# Fitting a nanobody to dihydrodipicolinate reductase

This site on dihydrodipicolinate reductase from Alphaproteobacteria poses a problem of mixed chemistry. Its strands and loops put methionines, leucines and aromatic rings beside acids, amides and exposed backbone. A binder must cover the greasy parts while compensating any polar group that it cuts off from water.

Target sequence: MLNRLLSTALISFAAVHGAFAQDGAPMTTEELTSLTANGVTLTLGGAGMGYTGELALAADGTATGGAKMDNGNTLSIAGTWAIRDGQFCRTWADLDGGKEVCETWIKTSDTSVEVYNGDQMLGVNSW

Starting nanobody: DVQLVESGGGLVQPGGSLRLSCAASGRTFRYANVGWFRQAPGKEREFVVAIETNGNTKDAVSLEGRFTISRDNAKNTVYLQINSLRPEDTAVYYCASGYALFGRDLDSAEGYYYWGQGTLVTVSS

Predicted complex (target, then binder):
């Protein structure tokens, strides 16, 4: 029954071993654009992360928001954003020396992502 | 409630080694940059070494590579290996954490939002 074993193995592997992609599927340009086209307010961080915040992305490419640490410290976020080649690119006043940072958003659910710059984990966004 | 807890300090002879640990509770280190600072009696707190979420490190140049940081995200713990200990390494060692999302001055205390209570390292002369 060699052919039946191969068929069974393929089905099992396709469902399960896509697991390396289950945590690593990046949002595409189309998905990022659909999320942000009419503006969106993102939740930053959350329980167990040591911070929580909000970031309002306006459709005109501006953004405002902030974060609060569990110990009460706060910071403000303001600047510009754009979607480019499957990445969320942003320039925040007073962060990163004013340098643009492009983020790859790796899906963790239909409404949440882990955020990377290259191989550096930056945080978690959700909506 | 977020806490960082250092351990592994103690009395050691010159030339010896020590391994400090920093364990987090109430939050994960997965998203954190972690730094070690120290404060000797009568001196200002100074940067020792830091590690980013991707494992990249930054060392204080004055410490000549004697301090090695590593992370184990599965154990929610960061380690500081101190080799070739000298009497001038006597200090309280502090673990601190911050986030690359909110700025990345790894060698400045202002880039860190959470601090442990410190662990004392004493190097006998």
């Amino acid at each position: 029954m060699l052919n039946r074993l191969l068929s069974t193995a393929l089905i099992s592997f396709a469902a399960v071993h896509g697991a390396f992609a289950q945590d690593g599927a990046p949002m595409t340009t189309e998905e990022l654009t659909s999320l942000t086209a009419n503006g969106v307010t993102l939740t930053l961080g959350g329980a167990g992360m040591g911070y929580t915040g909000e970031l309002a992305l306006a459709a005109d490419g501006t953004a405002t928001g902030g974060a609060k640490m569990d110990n009460g410290n706060t910071l403000s976020i303001a600047g510009t954003w754009a979607i480019r080649d499957g990445q969320f690119c942003r320039t925040w006043a007073d962060l990163d020396g004013g340098k643009e940072v492009c983020e790859t958003w790796i899906k963790t659910s239909d409404t949440s992502v882990e955020v990377y710059n290259g191989d550096q984990m930056l945080g978690v966004n959700s909506w | 409630d977020v806490q960082l807890v250092e351990s592994g300090g103690g009395l050691v002879q010159p030339g010896g080694s020590l391994r400090l640990s920093c364990a987090a509770s109430g939050r994960t280190f997965r998203y954190a940059n972690v730094g070690w600072f120290r404060q000797a009696p009568g001196k200002e707190r100074e940067f020792v070494v830091a590690i980013e979420t991707n494992g990249n490190t930054k060392d204080a140049v004055s410490l000549e590579g004697r301090f090695t940081i590593s992370r184990d995200n599965a154990k929610n713990t960061v380690y500081l290996q101190i080799n070739s200990l000298r009497p001038e390494d006597t200090a309280v060692y502090y673990c601190a954490s911050g986030y690359a999302l909110f700025g990345r001055d790894l060698d400045s205390a202002e880039g860190y939002y959470y601090w442990g209570q410190g662990t004392l390292v004493t190097v006998s002369s």

Residues are numbered sequentially along each chain, without an antibody numbering scheme. All structures and binding effects described here are computed, not measured. Each round alters the working design, meaning the best nanobody so far, and substitutions carry forward only if they improve on it.

## Round 1: Y to F at position 99, Y to D at position 113

With Y to F at 99 and Y to D at 113, the nanobody is predicted to bind more avidly than the starting design. Both positions lie in CDR3, its third binding loop. F99 gives up the tyrosine's hydrogen bond to the backbone of target M49, keeps touching Y51 and M69, and adds G50. D113 preserves the contact with target M69 and the backbone hydrogen bond to N71. This round cannot divide the credit, and both substitutions enter the working design.

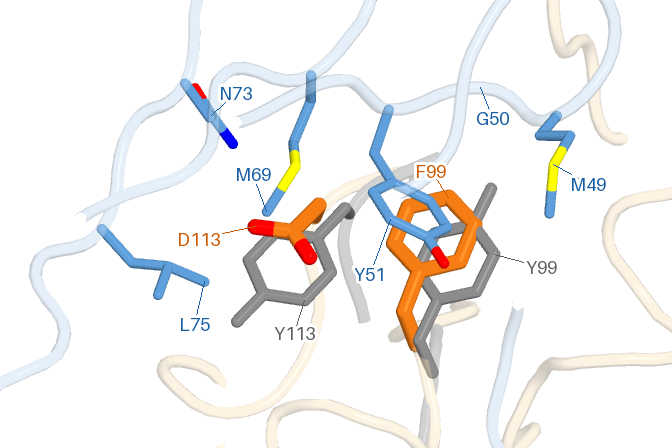
Y to F at 99 and Y to D at 113 near target M49, G50, Y51 and M69, with old side chains gray, new ones orange and target residues blue. These views use one predicted model apiece and draw its polar contacts as dashes; some don't hold up in repeat predictions, and the text doesn't count them.

## Round 2: F to R at position 99

Changing F to R at 99 sharply lowers predicted affinity. The phenyl ring lies against target G50, Y51 and M69, whereas arginine retains only M69. A flexible, charged side chain is probably a poor cover for this largely nonpolar patch.

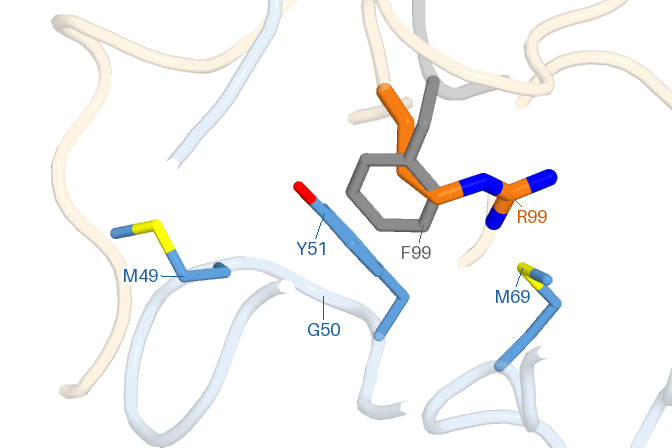
F to R at 99 with target M49, G50, Y51 and M69.

## Round 3: R to V at position 104

Once R to V is made at 104 in CDR3, the modelled interaction is severely undermined. Arginine only grazes target M69, L75 and L95, and valine makes no lasting contact, which hardly explains so large a loss. The effect may be indirect, since neighboring binder G103 loses its backbone hydrogen bond to target D96.

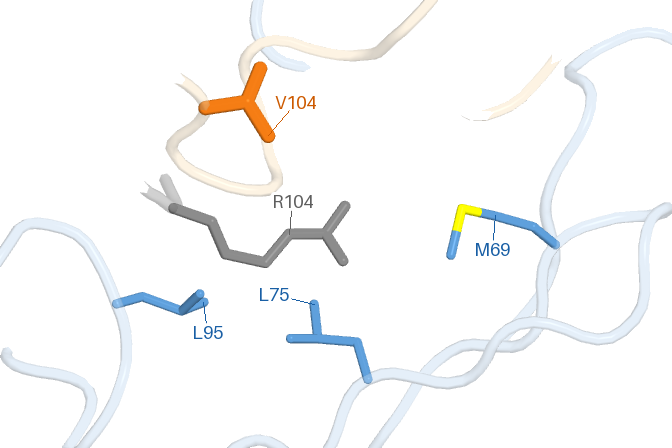
R to V at 104 with target M69, L75 and L95.

## Round 4: N to S at position 54, D to N at position 113

The variant with N to S at 54 and D to N at 113 is expected to bind far less avidly than the working design. In CDR2, N54 hydrogen-bonds to target D119 and touches Q120, while the shorter serine merely rests against D119. N113 stays on target M69 but loses the backbone bond to N71, and binder E52 loses its bond to target Q120. Either substitution could be responsible.

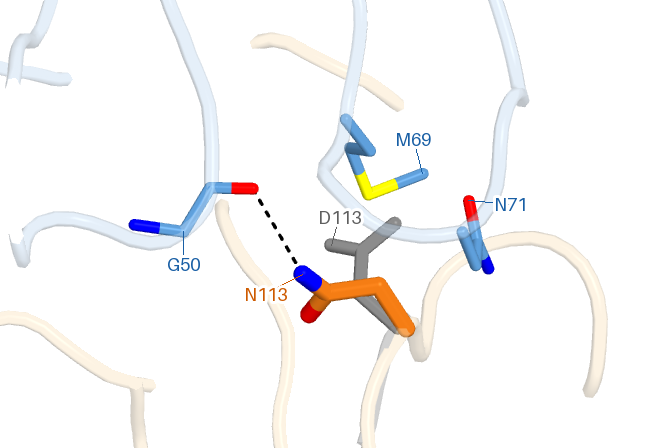
D to N at 113 with target G50, M69 and N71, the old binder laid onto the new pose.

## Round 5: F to Y at position 99

Going from F to Y at 99 lowers predicted affinity. Tyrosine regains its hydrogen bond to the backbone of target M49 and still covers G50, Y51 and M69. The hydroxyl may cost more to strip of water than that bond repays. Because D113 stays in place, this comparison isolates a preference for phenylalanine at 99.

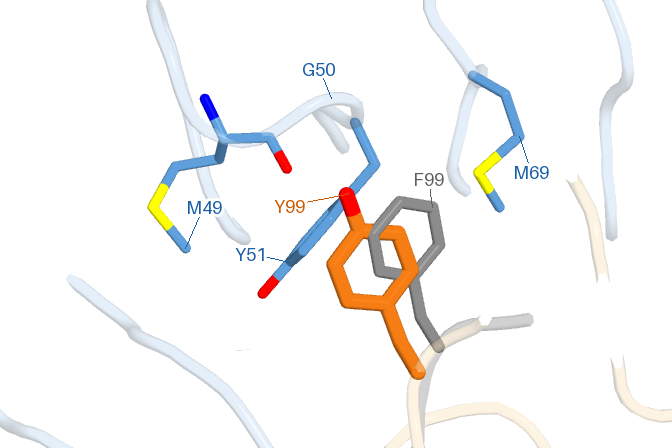
F to Y at 99 with target M49, G50, Y51 and M69.

## Round 6: A to F at position 100, D to N at position 113

With A to F at 100 and D to N at 113, the computed interaction is greatly weakened. Like alanine, F100 touches target L122, and it also reaches Q120. N113 keeps the aspartate's contacts this time. Binder L101, however, loses both its side-chain contact and its backbone hydrogen bond with target L122. The new ring may crowd its neighbor, although the pairing leaves that uncertain.

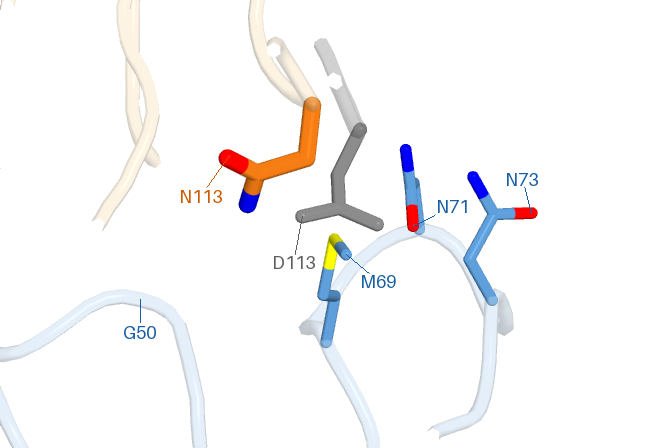
D to N at 113 with target G50, M69, N71 and N73.

## Round 7: Y to M at position 114

The variant with Y to M at 114 is expected to bind less avidly than the working design. This CDR3 tyrosine hydrogen-bonds to the backbone of target G50 and D70 and lies against M69 and N71. Methionine only brushes D70 and N71. The position seems to need a ring and a polar tip that methionine cannot supply.

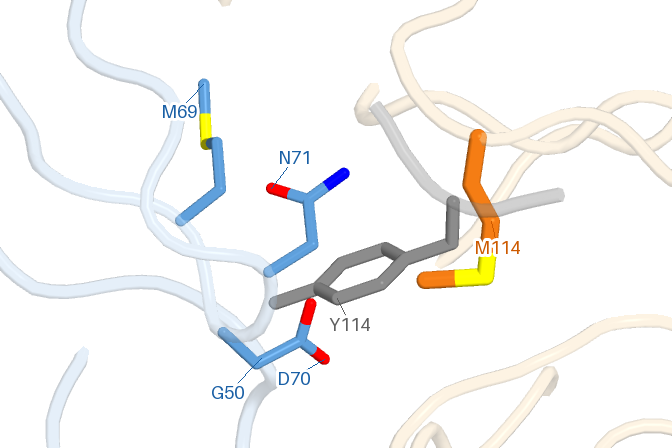
Y to M at 114 with target G50, M69, D70 and N71.

## Round 8: T to Q at position 53

Changing T to Q at 53 in CDR2 cuts predicted affinity steeply. Glutamine keeps the threonine's hydrogen bond to the backbone of target M121 and adds contact with Q120 and M121. These contacts do not explain the loss, though ordering a long, flexible side chain may carry a cost.

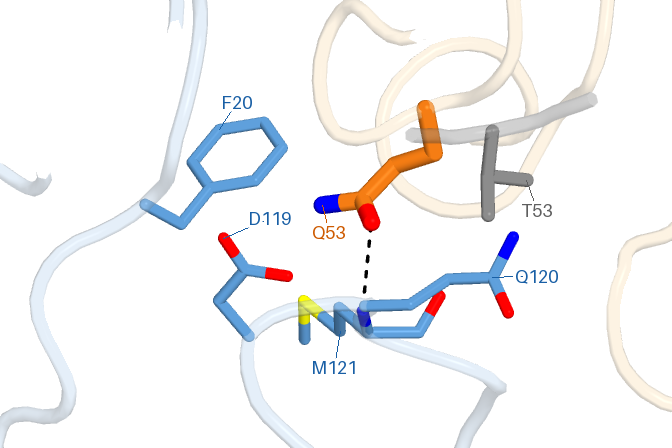
T to Q at 53 with target F20, D119, Q120 and M121.

## Round 9: A to F at position 100, L to H at position 101

Once A to F at 100 and L to H at 101 are made, the predicted interaction is much weaker. F100 finds no stable partner, whereas alanine touches target L122. L101 lies against target Y51 and L122 and hydrogen-bonds through its backbone to R90 and L122. Histidine retains only a nonpolar contact with L122. Adjacent rings may be too bulky here, but neither is tested alone.

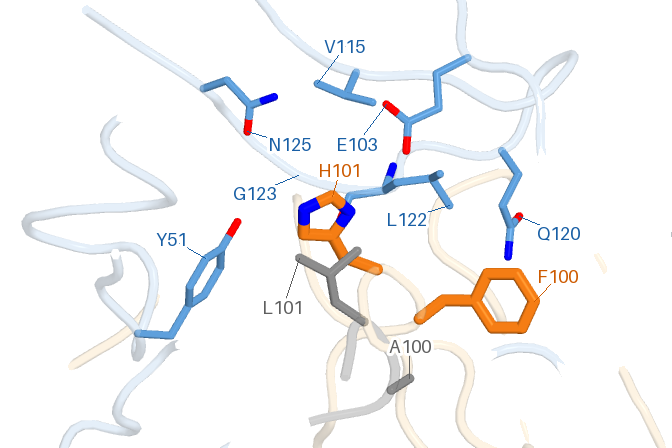
A to F at 100 and L to H at 101 with target Y51, Q120, L122 and N125.

## Round 10: E to V at position 52, N to P at position 54

With E to V at 52 and N to P at 54, the nanobody is predicted to bind far less avidly than the working design. V52 touches target Q120 without the glutamate's hydrogen bond, and P54 loses the bond to D119. The pose shifts, breaking the links from binder R30 to target E114 and from binder T53 to target M121. Proline may distort CDR2, though valine could also contribute.

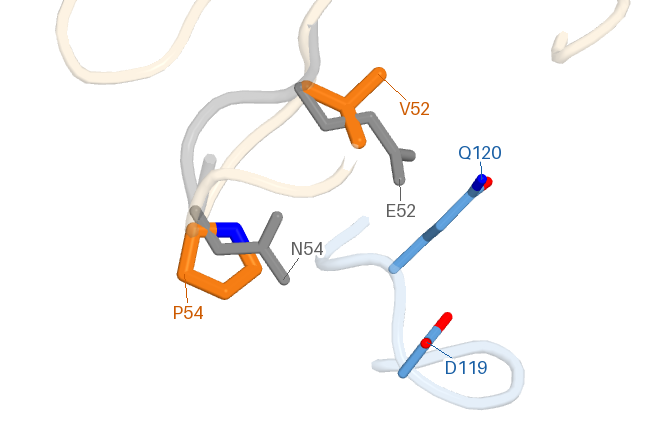
E to V at 52 and N to P at 54 with target D119 and Q120, the old binder laid onto the new pose.

## Round 11: L to F at position 101

Replacing L with F at 101 lowers predicted affinity substantially. Phenylalanine holds on to target L122, including the backbone pairing, but loses the contact with Y51 and the bond to R90. A larger hydrophobe thus engages less of the target, suggesting that a rigid ring fits this space poorly.

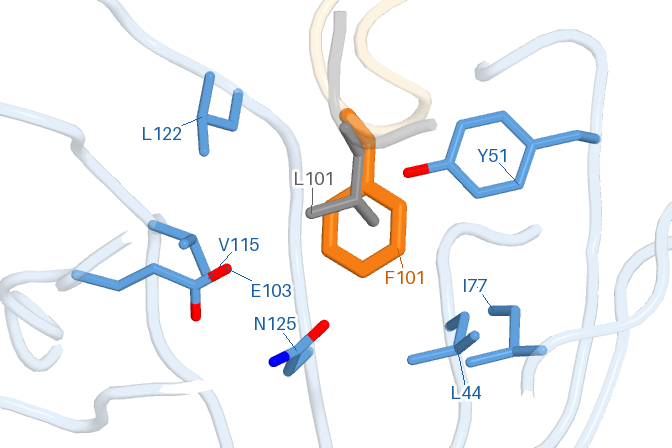
L to F at 101 with target Y51, E103, L122 and N125.

## Round 12: L to D at position 101

After L to D at 101, the modelled interaction is undermined. Aspartate keeps the contacts with target L122 and replaces leucine's nonpolar contact with Y51 by a hydrogen bond. It also loses the bond to target R90 and places a negative charge near target E103. That repulsion plausibly helps outweigh the new bond.

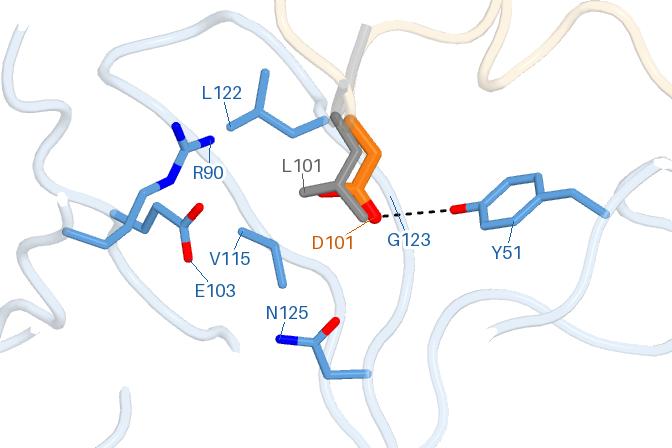
L to D at 101 with target Y51, R90, E103 and L122.

## Round 13: Y to H at position 31, D to N at position 113

The variant with Y to H at 31 and D to N at 113 is expected to bind far less avidly than the working design. In CDR1, Y31 spans target M49, M121, G123 and V124 and hydrogen-bonds to E114. The smaller histidine engages only M49, by contact and a bond to its backbone. That lost reach is a plausible cause, but N113 also drops the backbone bond to target N71.

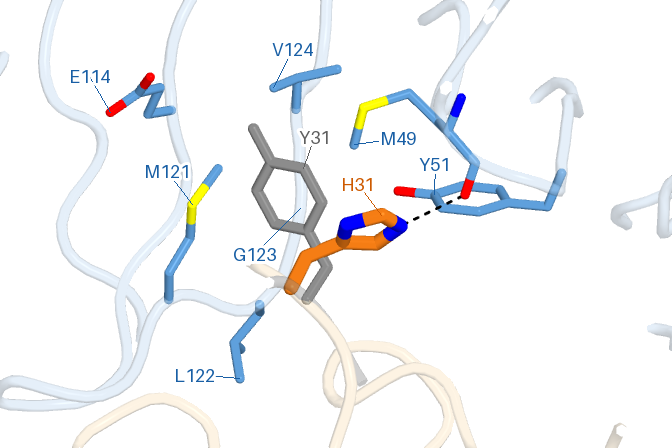
Y to H at 31 with target M49, E114, M121, G123 and V124.

## Round 14: L to Q at position 101

Changing L to Q at 101 raises predicted affinity. Glutamine gives up leucine's side-chain contact with target L122 and the bond to R90, but keeps the L122 backbone pairing. It still lies against target Y51 and now hydrogen-bonds to Y51 and N125. A slender, neutral amide apparently serves these polar partners without a ring's bulk or aspartate's charge. Q101 joins the working design.

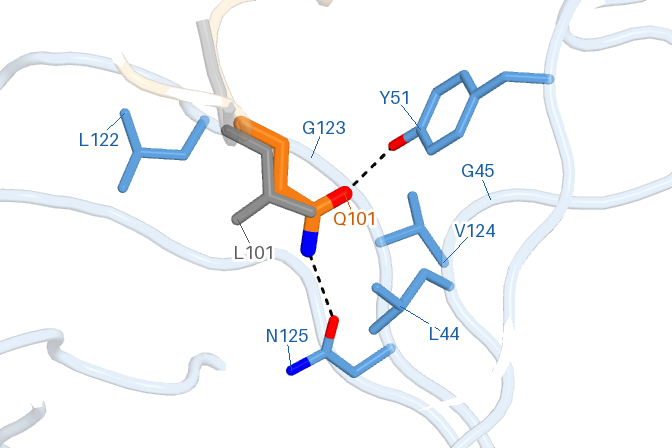
L to Q at 101 with target Y51, L122 and N125.

## Round 15: T to A at position 28, E to K at position 52

Once T to A at 28 and E to K at 52 are made, the predicted interaction stays about as strong as in the working design. In CDR1, alanine touches target M49 just as threonine does. K52 loses the hydrogen bond to target Q120 and scarcely meets it. That bond seems dispensable, unless the substitutions offset each other. Neither is carried forward.

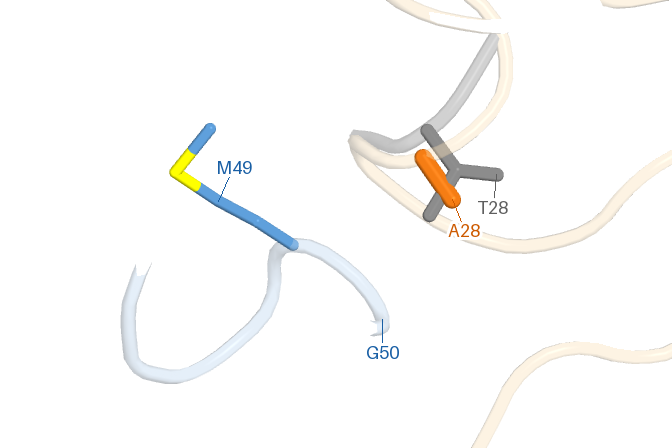
T to A at 28 with target M49 and G50.

## Round 16: F to L at position 99

The variant with F to L at 99 is predicted to bind much less avidly than the working design. Leucine keeps target Y51 and M69 but misses M49 and G50, both of which phenylalanine now covers. Binder F102 also loses contact with target M69. Hydrophobicity alone seems insufficient, and the ring's broad, flat shape probably matters.

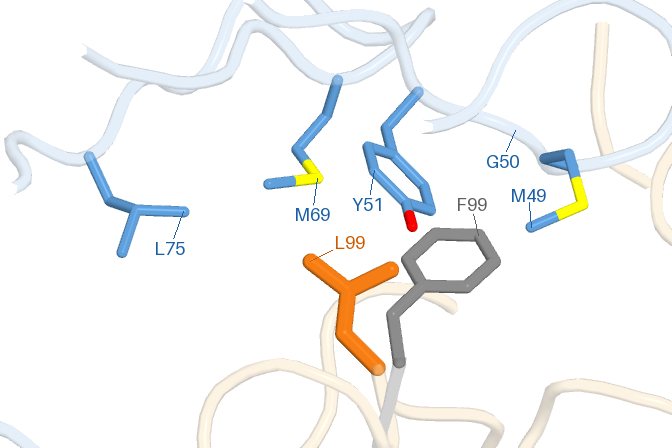
F to L at 99 with target M49, G50, Y51 and M69.

## Round 17: T to D at position 28, R to V at position 104

Combining T to D at 28 with R to V at 104 greatly lowers predicted affinity. D28 leaves target M49, and V104, like arginine, only skims the surface around target L95. Binder R30 and Y31 both lose their polar bonds to target E114. Since V104 alone carries a large predicted penalty in round 3, the aspartate's share is unclear.

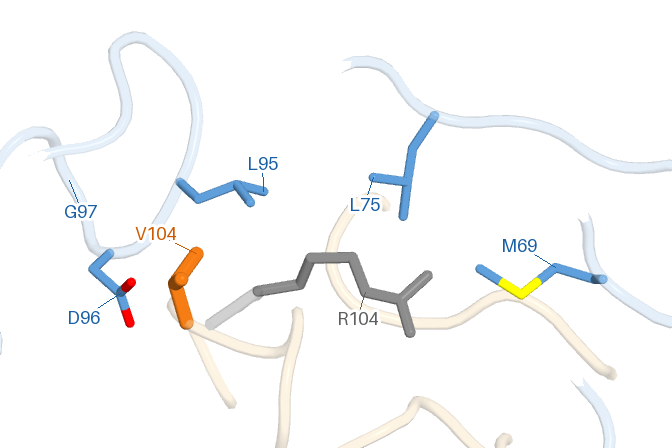
R to V at 104 with target M69, L75, L95 and D96.

## The best design and what the target favors

The best design is that of round 14, carrying Y to F at 99, L to Q at 101 and Y to D at 113. It is predicted to bind far better than the start, with a confidently modelled interface.

Final nanobody: DVQLVESGGGLVQPGGSLRLSCAASGRTFRYANVGWFRQAPGKEREFVVAIETNGNTKDAVSLEGRFTISRDNAKNTVYLQINSLRPEDTAVYYCASGFAQFGRDLDSAEGYDYWGQGTLVTVSS

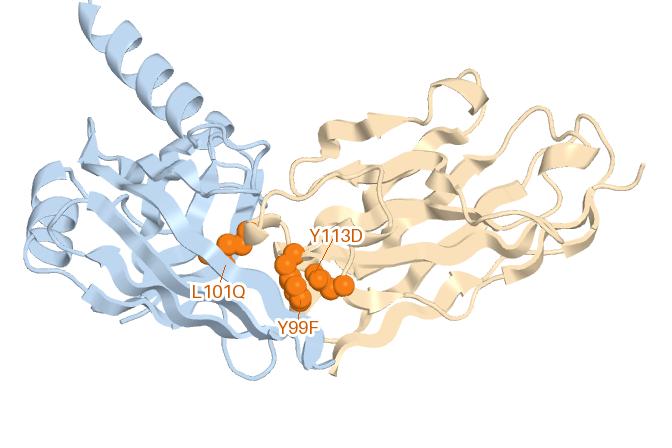
The final complex, with the target pale blue, the binder pale orange and side chains that differ from the start as orange spheres.

The predictions favor a CDR3 that matches both shape and polarity. Position 99 prefers phenylalanine over target M49, G50, Y51 and M69, while 101 prefers a neutral amide reaching target Y51 and N125. Binder Y114 supplies hydrogen bonds to the target backbone. Binder F102, never varied, covers target Y51, A67, M69, L75 and I77. D113 accompanies a predicted gain, but its own contribution is never isolated.

In the other loops, binder R30 and Y31 engage target E114, and T53 and N54 hold the stretch from target D119 to M121. The predictions support keeping threonine at 53 and, less certainly, tyrosine at 31, asparagine at 54 and a small residue at 100. Positions 28 and 52 appear to allow some latitude.

The computed results argue against arginine, leucine or tyrosine at 99, rings or negative charge at 101, and methionine at 114. They also warn against trading R104 for valine, however little that arginine touches the target.